User: Which surface of Autophagy-related protein 8 does this antibody Fv cover?

Target: MRSKFKDEHPFEKRKAEAERIRQKYADRIPVICEKVEKSDIATIDKKKYLVPADLTVGQFVYVIRKRIKLSPEKAIFIFVDEVLPPTAALMSSIYEEHKDEDGFLYITYSGENTFGEA

Starting antibody: VH: EVQLVESGGGLVKPGGSLRLSCAASGFTFGDYNMHWVRQTPEKRLEWVATIALFKNRTYFPDSVKGRFTISRDNAKNSLYLQMNSLRAEDTAVYYCARDYFVDIDHFRSTLAVWGQGTTVTVSS VL: DIVMTQTPLSLSVTPGQPASISCKSSQRLDIPFLDTSLNWYLQKPGQSPQLLIYYASNRFSGVPDRFSGSGSGTDFTLKISRVEAEDVGVYYCMQSTQGPITFGGGTKVEIK

A model of the two together, with the target as the first chain:
Amino acid sequence: MRSKFKDEHPFEKRKAEAERIRQKYADRIPVICEKVEKSDIATIDKKKYLVPADLTVGQFVYVIRKRIKLSPEKAIFIFVDEVLPPTAALMSSIYEEHKDEDGFLYITYSGENTFGEA
Amino acid sequence: EVQLVESGGGLVKPGGSLRLSCAASGFTFGDYNMHWVRQTPEKRLEWVATIALFKNRTYFPDSVKGRFTISRDNAKNSLYLQMNSLRAEDTAVYYCARDYFVDIDHFRSTLAVWGQGTTVTVSS
Amino acid sequence: DIVMTQTPLSLSVTPGQPASISCKSSQRLDIPFLDTSLNWYLQKPGQSPQLLIYYASNRFSGVPDRFSGSGSGTDFTLKISRVEAEDVGVYYCMQSTQGPITFGGGTKVEIK
């Protein structure tokens, strides 16, 4: 699934941004977080994050829940390369394994636990 | 009904120590980055400290780094500033403040909620 | 550190007339990946600062629409379309785009 951020910004500009951010904030991970297109979950108001390298996936998800004001009883799932990452994993580990060629980490979220399935 | 109330200010001699407290109410305290900002007698505002919502990461300007520590007790809805090796230039009204948004980092803070302030005077 | 410079240092305004306050940063605040975090505060006499404008142009909840913020890069402006008696106090800009967080020196607004 292609990111809207990639559609809106040429590769060279995205790469230059990620490099500049990593140089200035070496302990941060540049993340793009977008909703899975067909999910009925609320659309987040902010998709660009500078994430501390030692944050866990679960802690990142907690912030996403709060930004979209998701009720405690409703589920949210995040996906990296269409797979659910472990909630205890460090964002730095996810970044090293899954970062895009442009230097951003692309994450999608959904109210469903299966990415993109019909 | 969001409130922040500072306490613990007073007169202290140079080289002394003082601990400020900030009592929070009306919101989920543990969700927010929290800050201390001071206002000097010349009315200049200076950021003093930030504590993040996760892993108690802390941030300070060079002027206080190594002398001040910031901490929080989420169970007590309380924020603290421990000030050591105080100098005359630390004389100020100290405010605690909360961001408008829940966010991951102390960057792009909007400091939407402020307490009434507590006065610290460092004088011989 | 990013130095924030406000002008003028003080303003004396006839009630009902407009006012404009400038804030200039020593470095650009429009980092391509990050939102510009330039904020405006009013400190009324005897009170703590209160947020008026966040992210250069967004009015905070409950702030009258006579207040507006604009600008980009290094140059930012707060405008009050019709100054009222309750608008008296000291106005501060603050950047939080980059650490450390830094404030402007303040602009005192009075009614004449």
């Amino acid at each position: 699934m292609r990111s809207k951020f990639k559609d809106e910004h040429p590769f060279e500009k995205r790469k230059a941004e990620a490099e500049r951010i990593r140089q200035k904030y070496a302990d941060r991970i540049p993340v793009i977080c977008e909703k899975v297109e067909k999910s009925d979950i609320a659309t987040i108001d902010k998709k660009k994050y500078l994430v501390p390298a030692d944050l866990t996936v679960g802690q990142f998800v907690y912030v996403i829940r709060k930004r979209i004001k998701l009720s405690p009883e409703k589920a949210i799932f995040i996906f990296v390369d269409e797979v659910l990452p472990p909630t205890a994993a460090l964002m730095s580990s996810i970044y090293e394994e899954h970062k895009d060629e442009d230097g951003f980490l692309y994450i999608t979220y959904s109210g469903e636990n299966t990415f993109g399935e019909a | 009904e969001v409130q922040l109330v500072e306490s613990g200010g007073g007169l202290v001699k140079p080289g002394g120590s003082l601990r400020l407290s900030c009592a929070a109410s009306g919101f989920t305290f543990g969700d927010y980055n929290m800050h201390w900002v001071r206002q000097t007698p010349e009315k200049r505002l200076e950021w003093v400290a930030t504590i993040a919502l996760f892993k108690n990461r802390t941030y300070f300007p060079d002027s206080v780094k190594g002398r001040f520590t910031i901490s929080r007790d989420n169970a007590k809805n309380s924020l603290y500033l421990q000030m050591n090796s105080l100098r005359a230039e630390d004389t100020a009204v100290y405010y605690c403040a909360r961001d408008y948004f829940v966010d991951i980092d102390h960057f792009r803070s909007t400091l939407a909620v402020w307490g009434q302030g507590t006065t610290v005077t460092v004088s011989s | 550190d990013i130095v924030m410079t406000q002008t003028p240092l003080s303003l004396s305004v006839t009630p009902g007339q407009p006012a404009s306050i400038s804030c200039k940063s020593s470095q650009r605040l429009d980092i391509p990946f990050l939102d510009t975090s330039l904020n405006w505060y009013l400190q009324k006499p005897g009170q703590s600062p209160q947020l008026l404008i966040y992210y250069a142009s967004n009015r905070f909840s409950g702030v009258p629409d006579r207040f507006s913020g604009s600008g980009s890069g290094t140059d930012f402006t707060l405008k009050i379309s019709r100054v009222e008696a309750e608008d008296v106090g000291v106005y501060y800009c603050m950047q939080s785009t980059q650490g450390p967080i830094t404030f402007g020196g303040g602009t005192k607004v009075e009614i004449k």

Expert: It covers two hydrophobic patches on either side of the target strand running from K48 to P52. The heavy chain (HC) sets HC F54 and HC I104 against the patch around L55 and V63, while the light chain (LC) puts LC F33 on the patch around I21 and F104. Basic residues, including R28, K46, K66 and R67, line the edges.

Residues without HC or LC belong to the target, and numbering is sequential along each chain rather than following an antibody scheme. All structures and outcomes here are computed predictions, untested by experiment.

User: What happens with HC Y59S and LC P32A?

Expert: The mutant ranks about the same, so the starting design remains the incumbent, the best so far. HC S59 loses the tyrosine's hydrogen bond to R28, and LC A32 only grazes E17, where proline rested. A new backbone hydrogen bond from LC F33 to K48 may offset these losses.

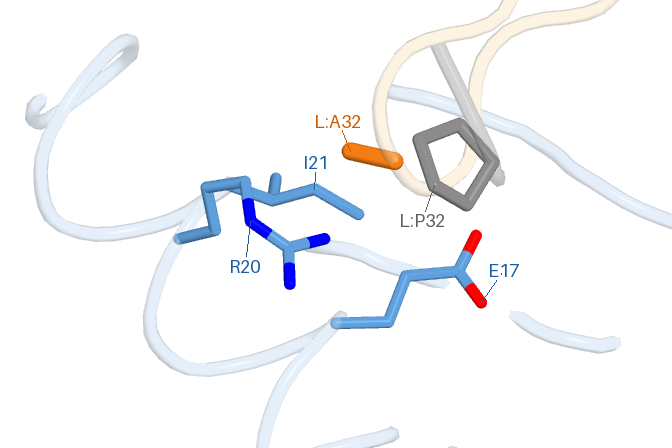
LC P32A near E17, R20 and I21, with the old side chain gray, the new one orange and target residues blue. In every panel, a dashed line is a polar contact in that particular model; the text counts only contacts that most of the models share.

User: And HC K55L, HC D105Q and HC F107L?

Expert: That combination ranks worse. The leucines keep their predecessors' contacts with D54 and Y25, but HC Q105 trades a salt bridge with R28 for packing and a hydrogen bond at L50. HC R57 now lies near the like-charged R28, and HC I104 leaves Y49, either of which could contribute.

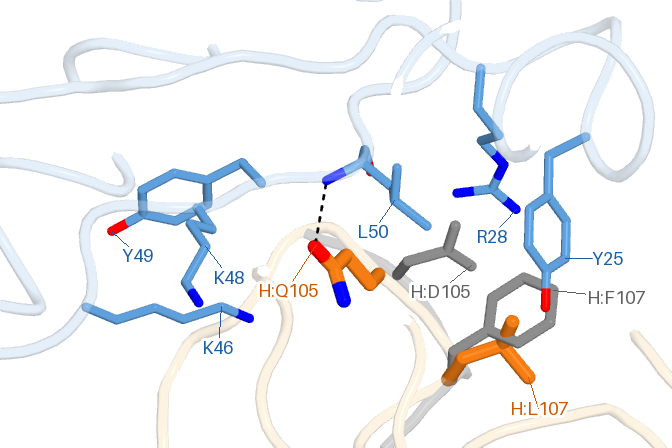
HC D105Q and HC F107L beside Y25, R28 and L50.

User: How about HC K55G with HC F101E?

Expert: This ranks better and becomes the incumbent. HC F101 lay against R67, and the glutamate makes a salt bridge there, despite the nearby acidic D45. HC G55 gives up the lysine's contact with D54. Charge pairing is a plausible reason, though neither replacement is tested alone.

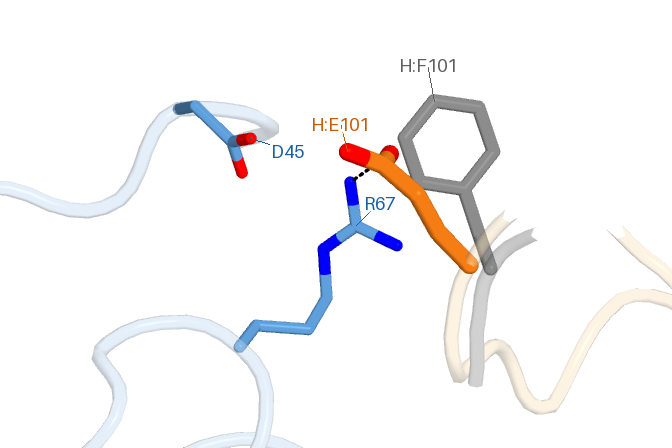
HC F101E with D45 and R67.

User: What do HC D105E and HC F107I do?

Expert: The ranking is essentially unchanged, and neither is kept. In the incumbent, HC D105 only brushes K46 and L50. The longer glutamate forms a salt bridge with K46, lies against Y49 and L50, and hydrogen-bonds to the L50 backbone. HC I107 keeps the Y25 contact. These contacts don't explain why nothing is gained.

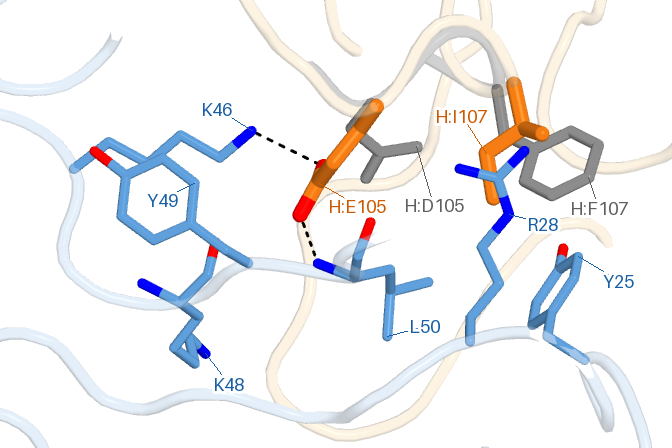
HC D105E and HC F107I near Y25, K46, Y49 and L50.

User: What about HC D103W and HC R108Y?

Expert: The pair ranks worse. HC D103 pairs with both K46 and R67, whereas tryptophan touches them without balancing their charge. HC Y108 removes a positive charge near K46 but finds no lasting contact. The lost salt bridges probably outweigh that relief.

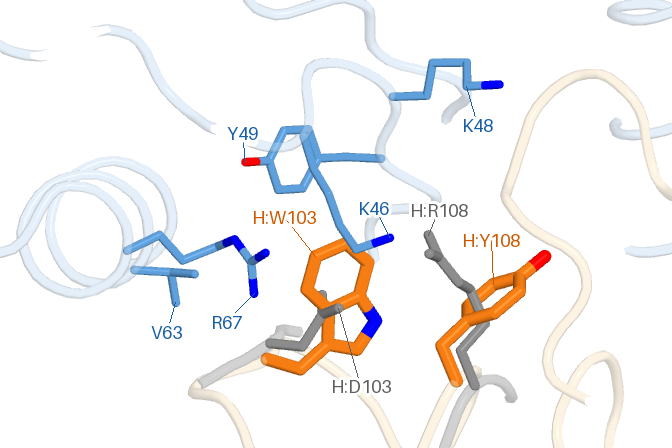
HC D103W and HC R108Y around K46, Y49 and R67.

User: How do HC I104V, HC D105E and HC H106D fare together?

Expert: They rank better, and all three carry forward. HC V104 keeps most of the isoleucine's hydrophobic contacts, losing F60. HC E105 again reaches K46 and the L50 backbone, and HC D106 turns the histidine's hydrogen bond with R28 into a salt bridge. Acids appear to suit this basic rim, but the gain belongs to the set.

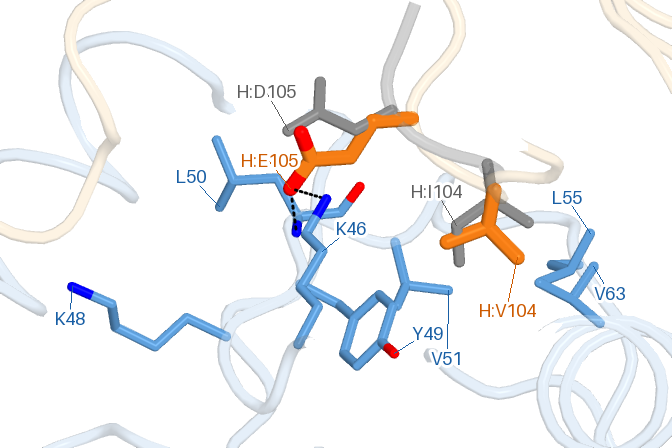
HC I104V and HC D105E among K46, Y49, L50, L55 and V63.

User: And HC N56R, HC E101H and LC L34R?

Expert: This mutant ranks worse than the new incumbent. HC H101 still touches R67 but loses the salt bridge. LC R34 keeps the leucine's contact with L50 but not Y25, and HC R56 loses a faint contact with D54. Making the binder more positive may be unfavorable against this basic surface.

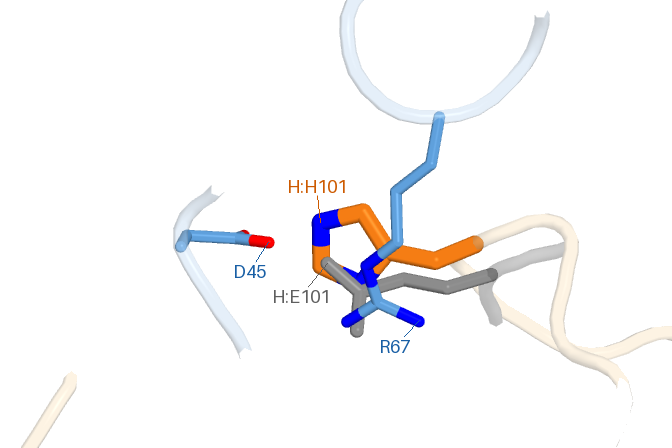
HC E101H beside D45 and R67.

User: What comes of HC R57K, HC E101S and LC F33R?

Expert: It ranks far worse. The prediction gives no reliable placement, so new contacts can't be read. In the incumbent, HC R57 pairs with D54, HC E101 pairs with R67, and LC F33 nestles among I21, I32, Y49 and F104. Putting a charge in that hydrophobic site is a likely cost, though the other replacements may matter too.

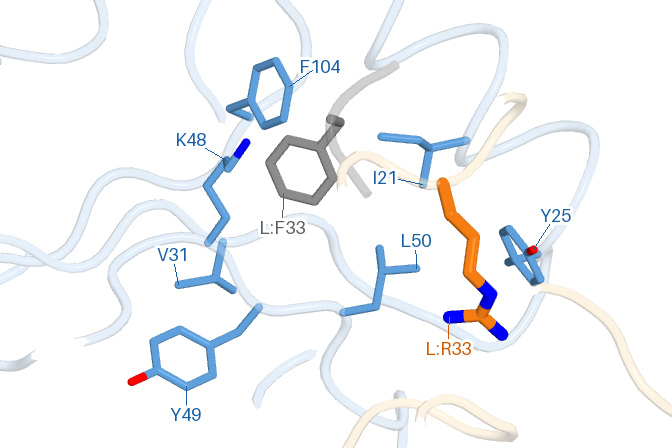
LC F33R laid onto the earlier design's pose, near I21, Y49 and F104.

User: What about HC V102W with HC D106W?

Expert: These also rank far worse. HC V102 sits against V63 and K66 and hydrogen-bonds through its backbone to R67, while HC D106 pairs with R28. The tryptophans merely skim V63 and R28, suggesting that the large rings cannot settle where the smaller residues fit.

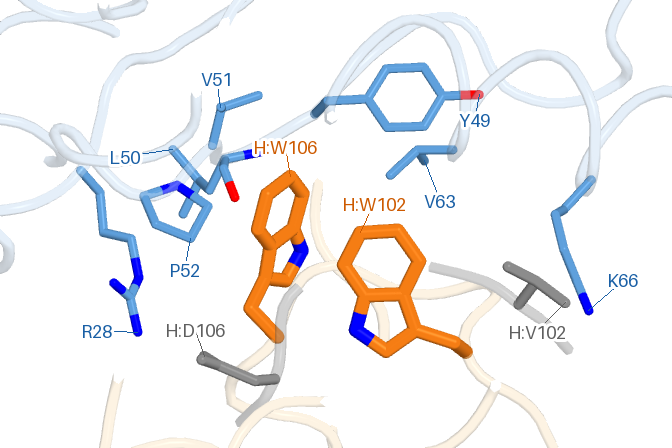
HC V102W and HC D106W with R28, V63 and K66.

User: And HC F54L plus HC R57Y?

Expert: The result ranks far worse. HC F54 spans L55, Q59, Y62 and V63, but leucine reaches only Q59. HC Y57 makes hydrogen bonds with D54 and the L55 backbone in place of the arginine's salt bridge to D54. Those bonds apparently cannot make up for the lost packing and charge pairing.

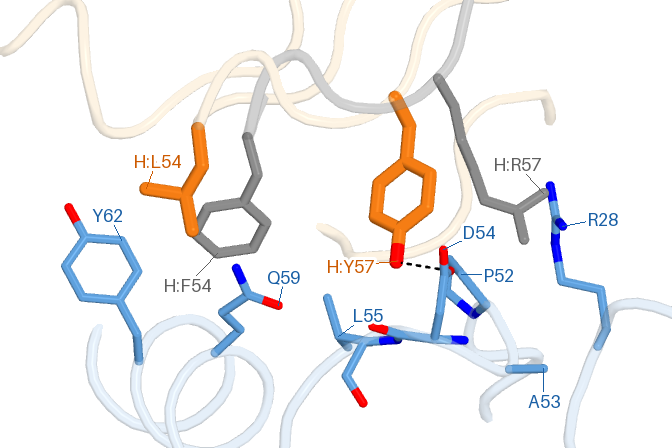
HC R57Y and HC F54L near D54, L55, Q59 and Y62.

User: How does LC P32L with LC L34G compare?

Expert: It ranks better and takes over as incumbent. Where proline rested on E17, LC L32 fits against I21, K48, L50 and F104, with backbone hydrogen bonds to E17 and K48. LC G34 gives up Y25 and L50, and LC F33 shifts from I21 to F5. Removing proline and adding glycine may let the loop rearrange. The gain comes even though HC E101 loses its salt bridge to R67.

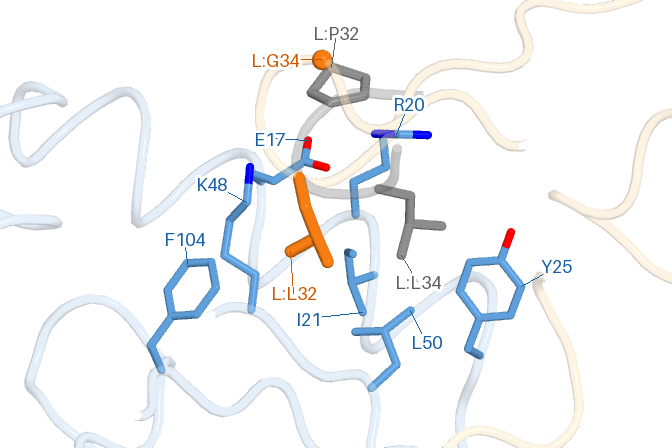
LC P32L and LC L34G around E17, I21, K48, L50 and F104.

User: What happens with HC V104Y, HC E105W and HC R108I?

Expert: That mutant ranks far worse. HC Y104 leaves the valine's hydrophobic site and hardly reaches K46. HC W105 moves onto L55, F60 and V63 instead, abandoning the glutamate's bonds to K46 and L50. HC I108 has no stable contact. Tyrosine may be too large for the site, displacing the loop.

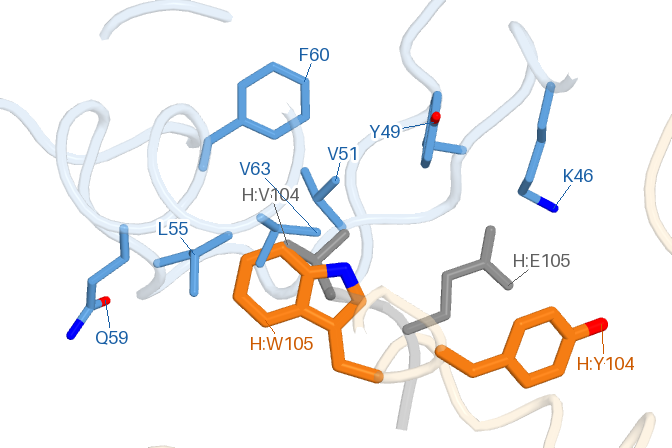
HC E105W and HC V104Y near K46, L55, F60 and V63.

User: And HC F54H with HC E105I?

Expert: They rank far worse, and the antibody's position is too uncertain to assign contacts. Histidine is more polar than the phenylalanine covering L55 and V63, and isoleucine cannot pair with K46 as glutamate does. Either loss could be responsible.

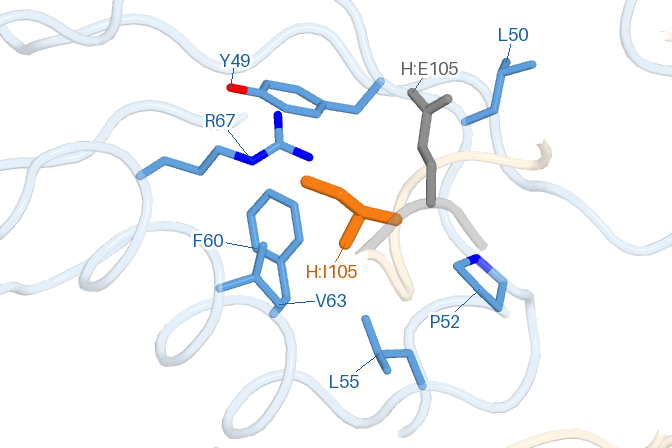
HC E105I with Y49, L50, L55 and V63.

User: What do HC D103W and LC L32Y give?

Expert: A mutant that ranks far worse. HC W103 again forfeits the salt bridges to K46 and R67, and it leans on Y49 and V63 while HC V104 loses Y49, L55 and F60. LC Y32 keeps I21 and K48 but misses L50 and F104. Extra bulk seems to disturb both patches.

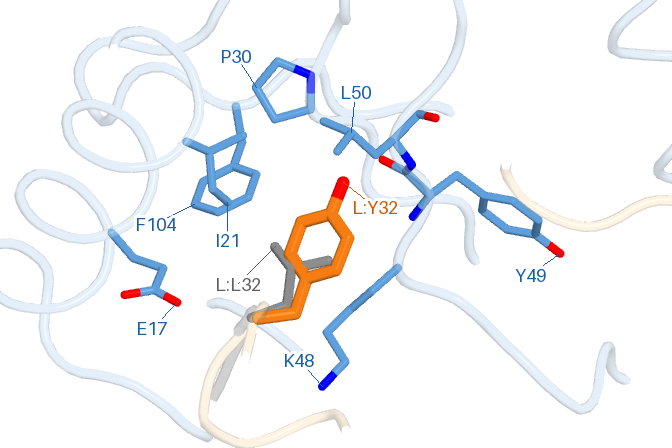
LC L32Y among I21, K48, Y49, L50 and F104.

User: How about HC D31Y and HC V102Y?

Expert: Together they rank worse. HC Y31 hydrogen-bonds to K66 but loses the aspartate's salt bridge there and its contacts with Y62. HC Y102 retains K66 and the backbone bond to R67 but leaves V63. The rings appear to match this target helix less well.

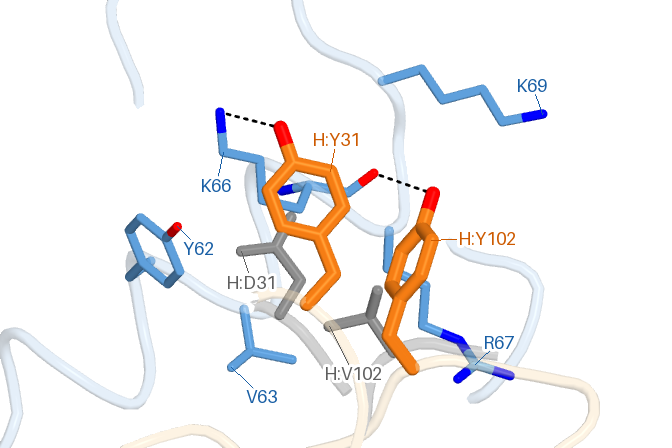
HC V102Y and HC D31Y along Y62, V63, K66 and R67.

User: And HC V102A with LC L32T?

Expert: This pair ranks worse, so the incumbent stays. HC A102 keeps the backbone bond to R67 but no longer reaches V63 or K66. LC T32 loses the leucine's hydrophobic contacts and only brushes E17, R20 and K48. Both side chains probably offer too little nonpolar surface.

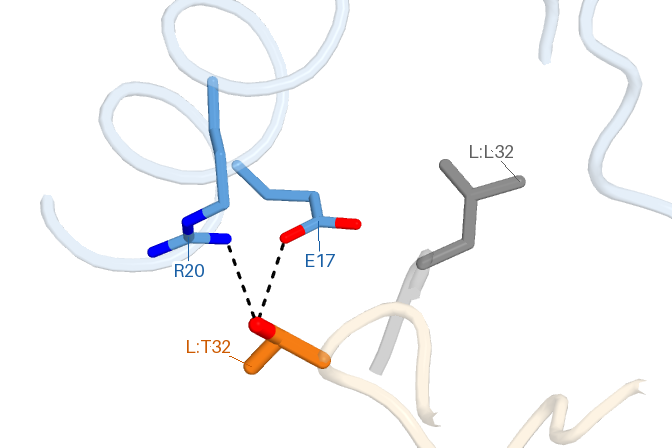
LC L32T near E17 and R20, with the old binder laid onto the new pose.

User: Which design is best overall?

Expert: The one carrying HC K55G, HC F101E, HC I104V, HC D105E, HC H106D, LC P32L and LC L34G. It ranks far better than the start, with a confidently predicted interface.

Its sequence: VH: EVQLVESGGGLVKPGGSLRLSCAASGFTFGDYNMHWVRQTPEKRLEWVATIALFGNRTYFPDSVKGRFTISRDNAKNSLYLQMNSLRAEDTAVYYCARDYEVDVEDFRSTLAVWGQGTTVTVSS VL: DIVMTQTPLSLSVTPGQPASISCKSSQRLDILFGDTSLNWYLQKPGQSPQLLIYYASNRFSGVPDRFSGSGSGTDFTLKISRVEAEDVGVYYCMQSTQGPITFGGGTKVEIK

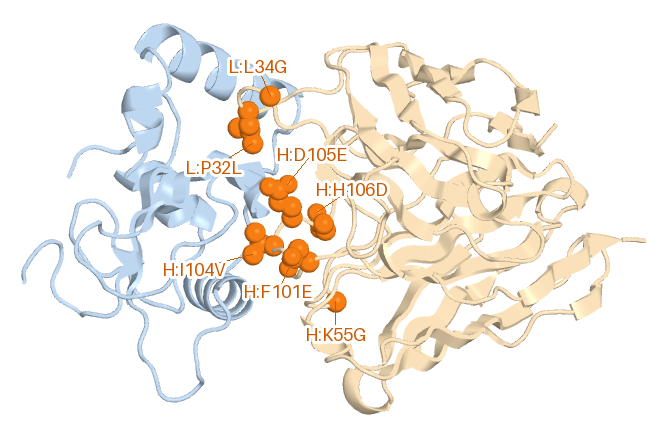
The whole final complex, with the target pale blue, the binder pale orange and side chains that differ from the start as orange spheres.

User: What does this target want from a binder?

Expert: The predictions favor well-fitted hydrophobic side chains on both patches, with acids around them. Because replacements come in groups, each position's preference is an inference.

On the patch around L55 and V63, they favor phenylalanine at HC 54, valine at HC 102, and valine or isoleucine at HC 104. On the patch around I21 and F104, they favor leucine at LC 32, accompanied by glycine at LC 34, with LC F33 lying toward F5. At the rim, they favor HC D31 facing K66, HC D103 between K46 and R67, HC E105 at K46 and HC D106 at R28. HC R57 supplies the opposite charge for D54.

Mutants rank worse when they put large aromatics at HC 102 through HC 106, shrink HC 102 and LC 32 together, or bring arginine into LC 33 or LC 34. The predictions favor keeping the rim's charge pairs and filling each patch without crowding it.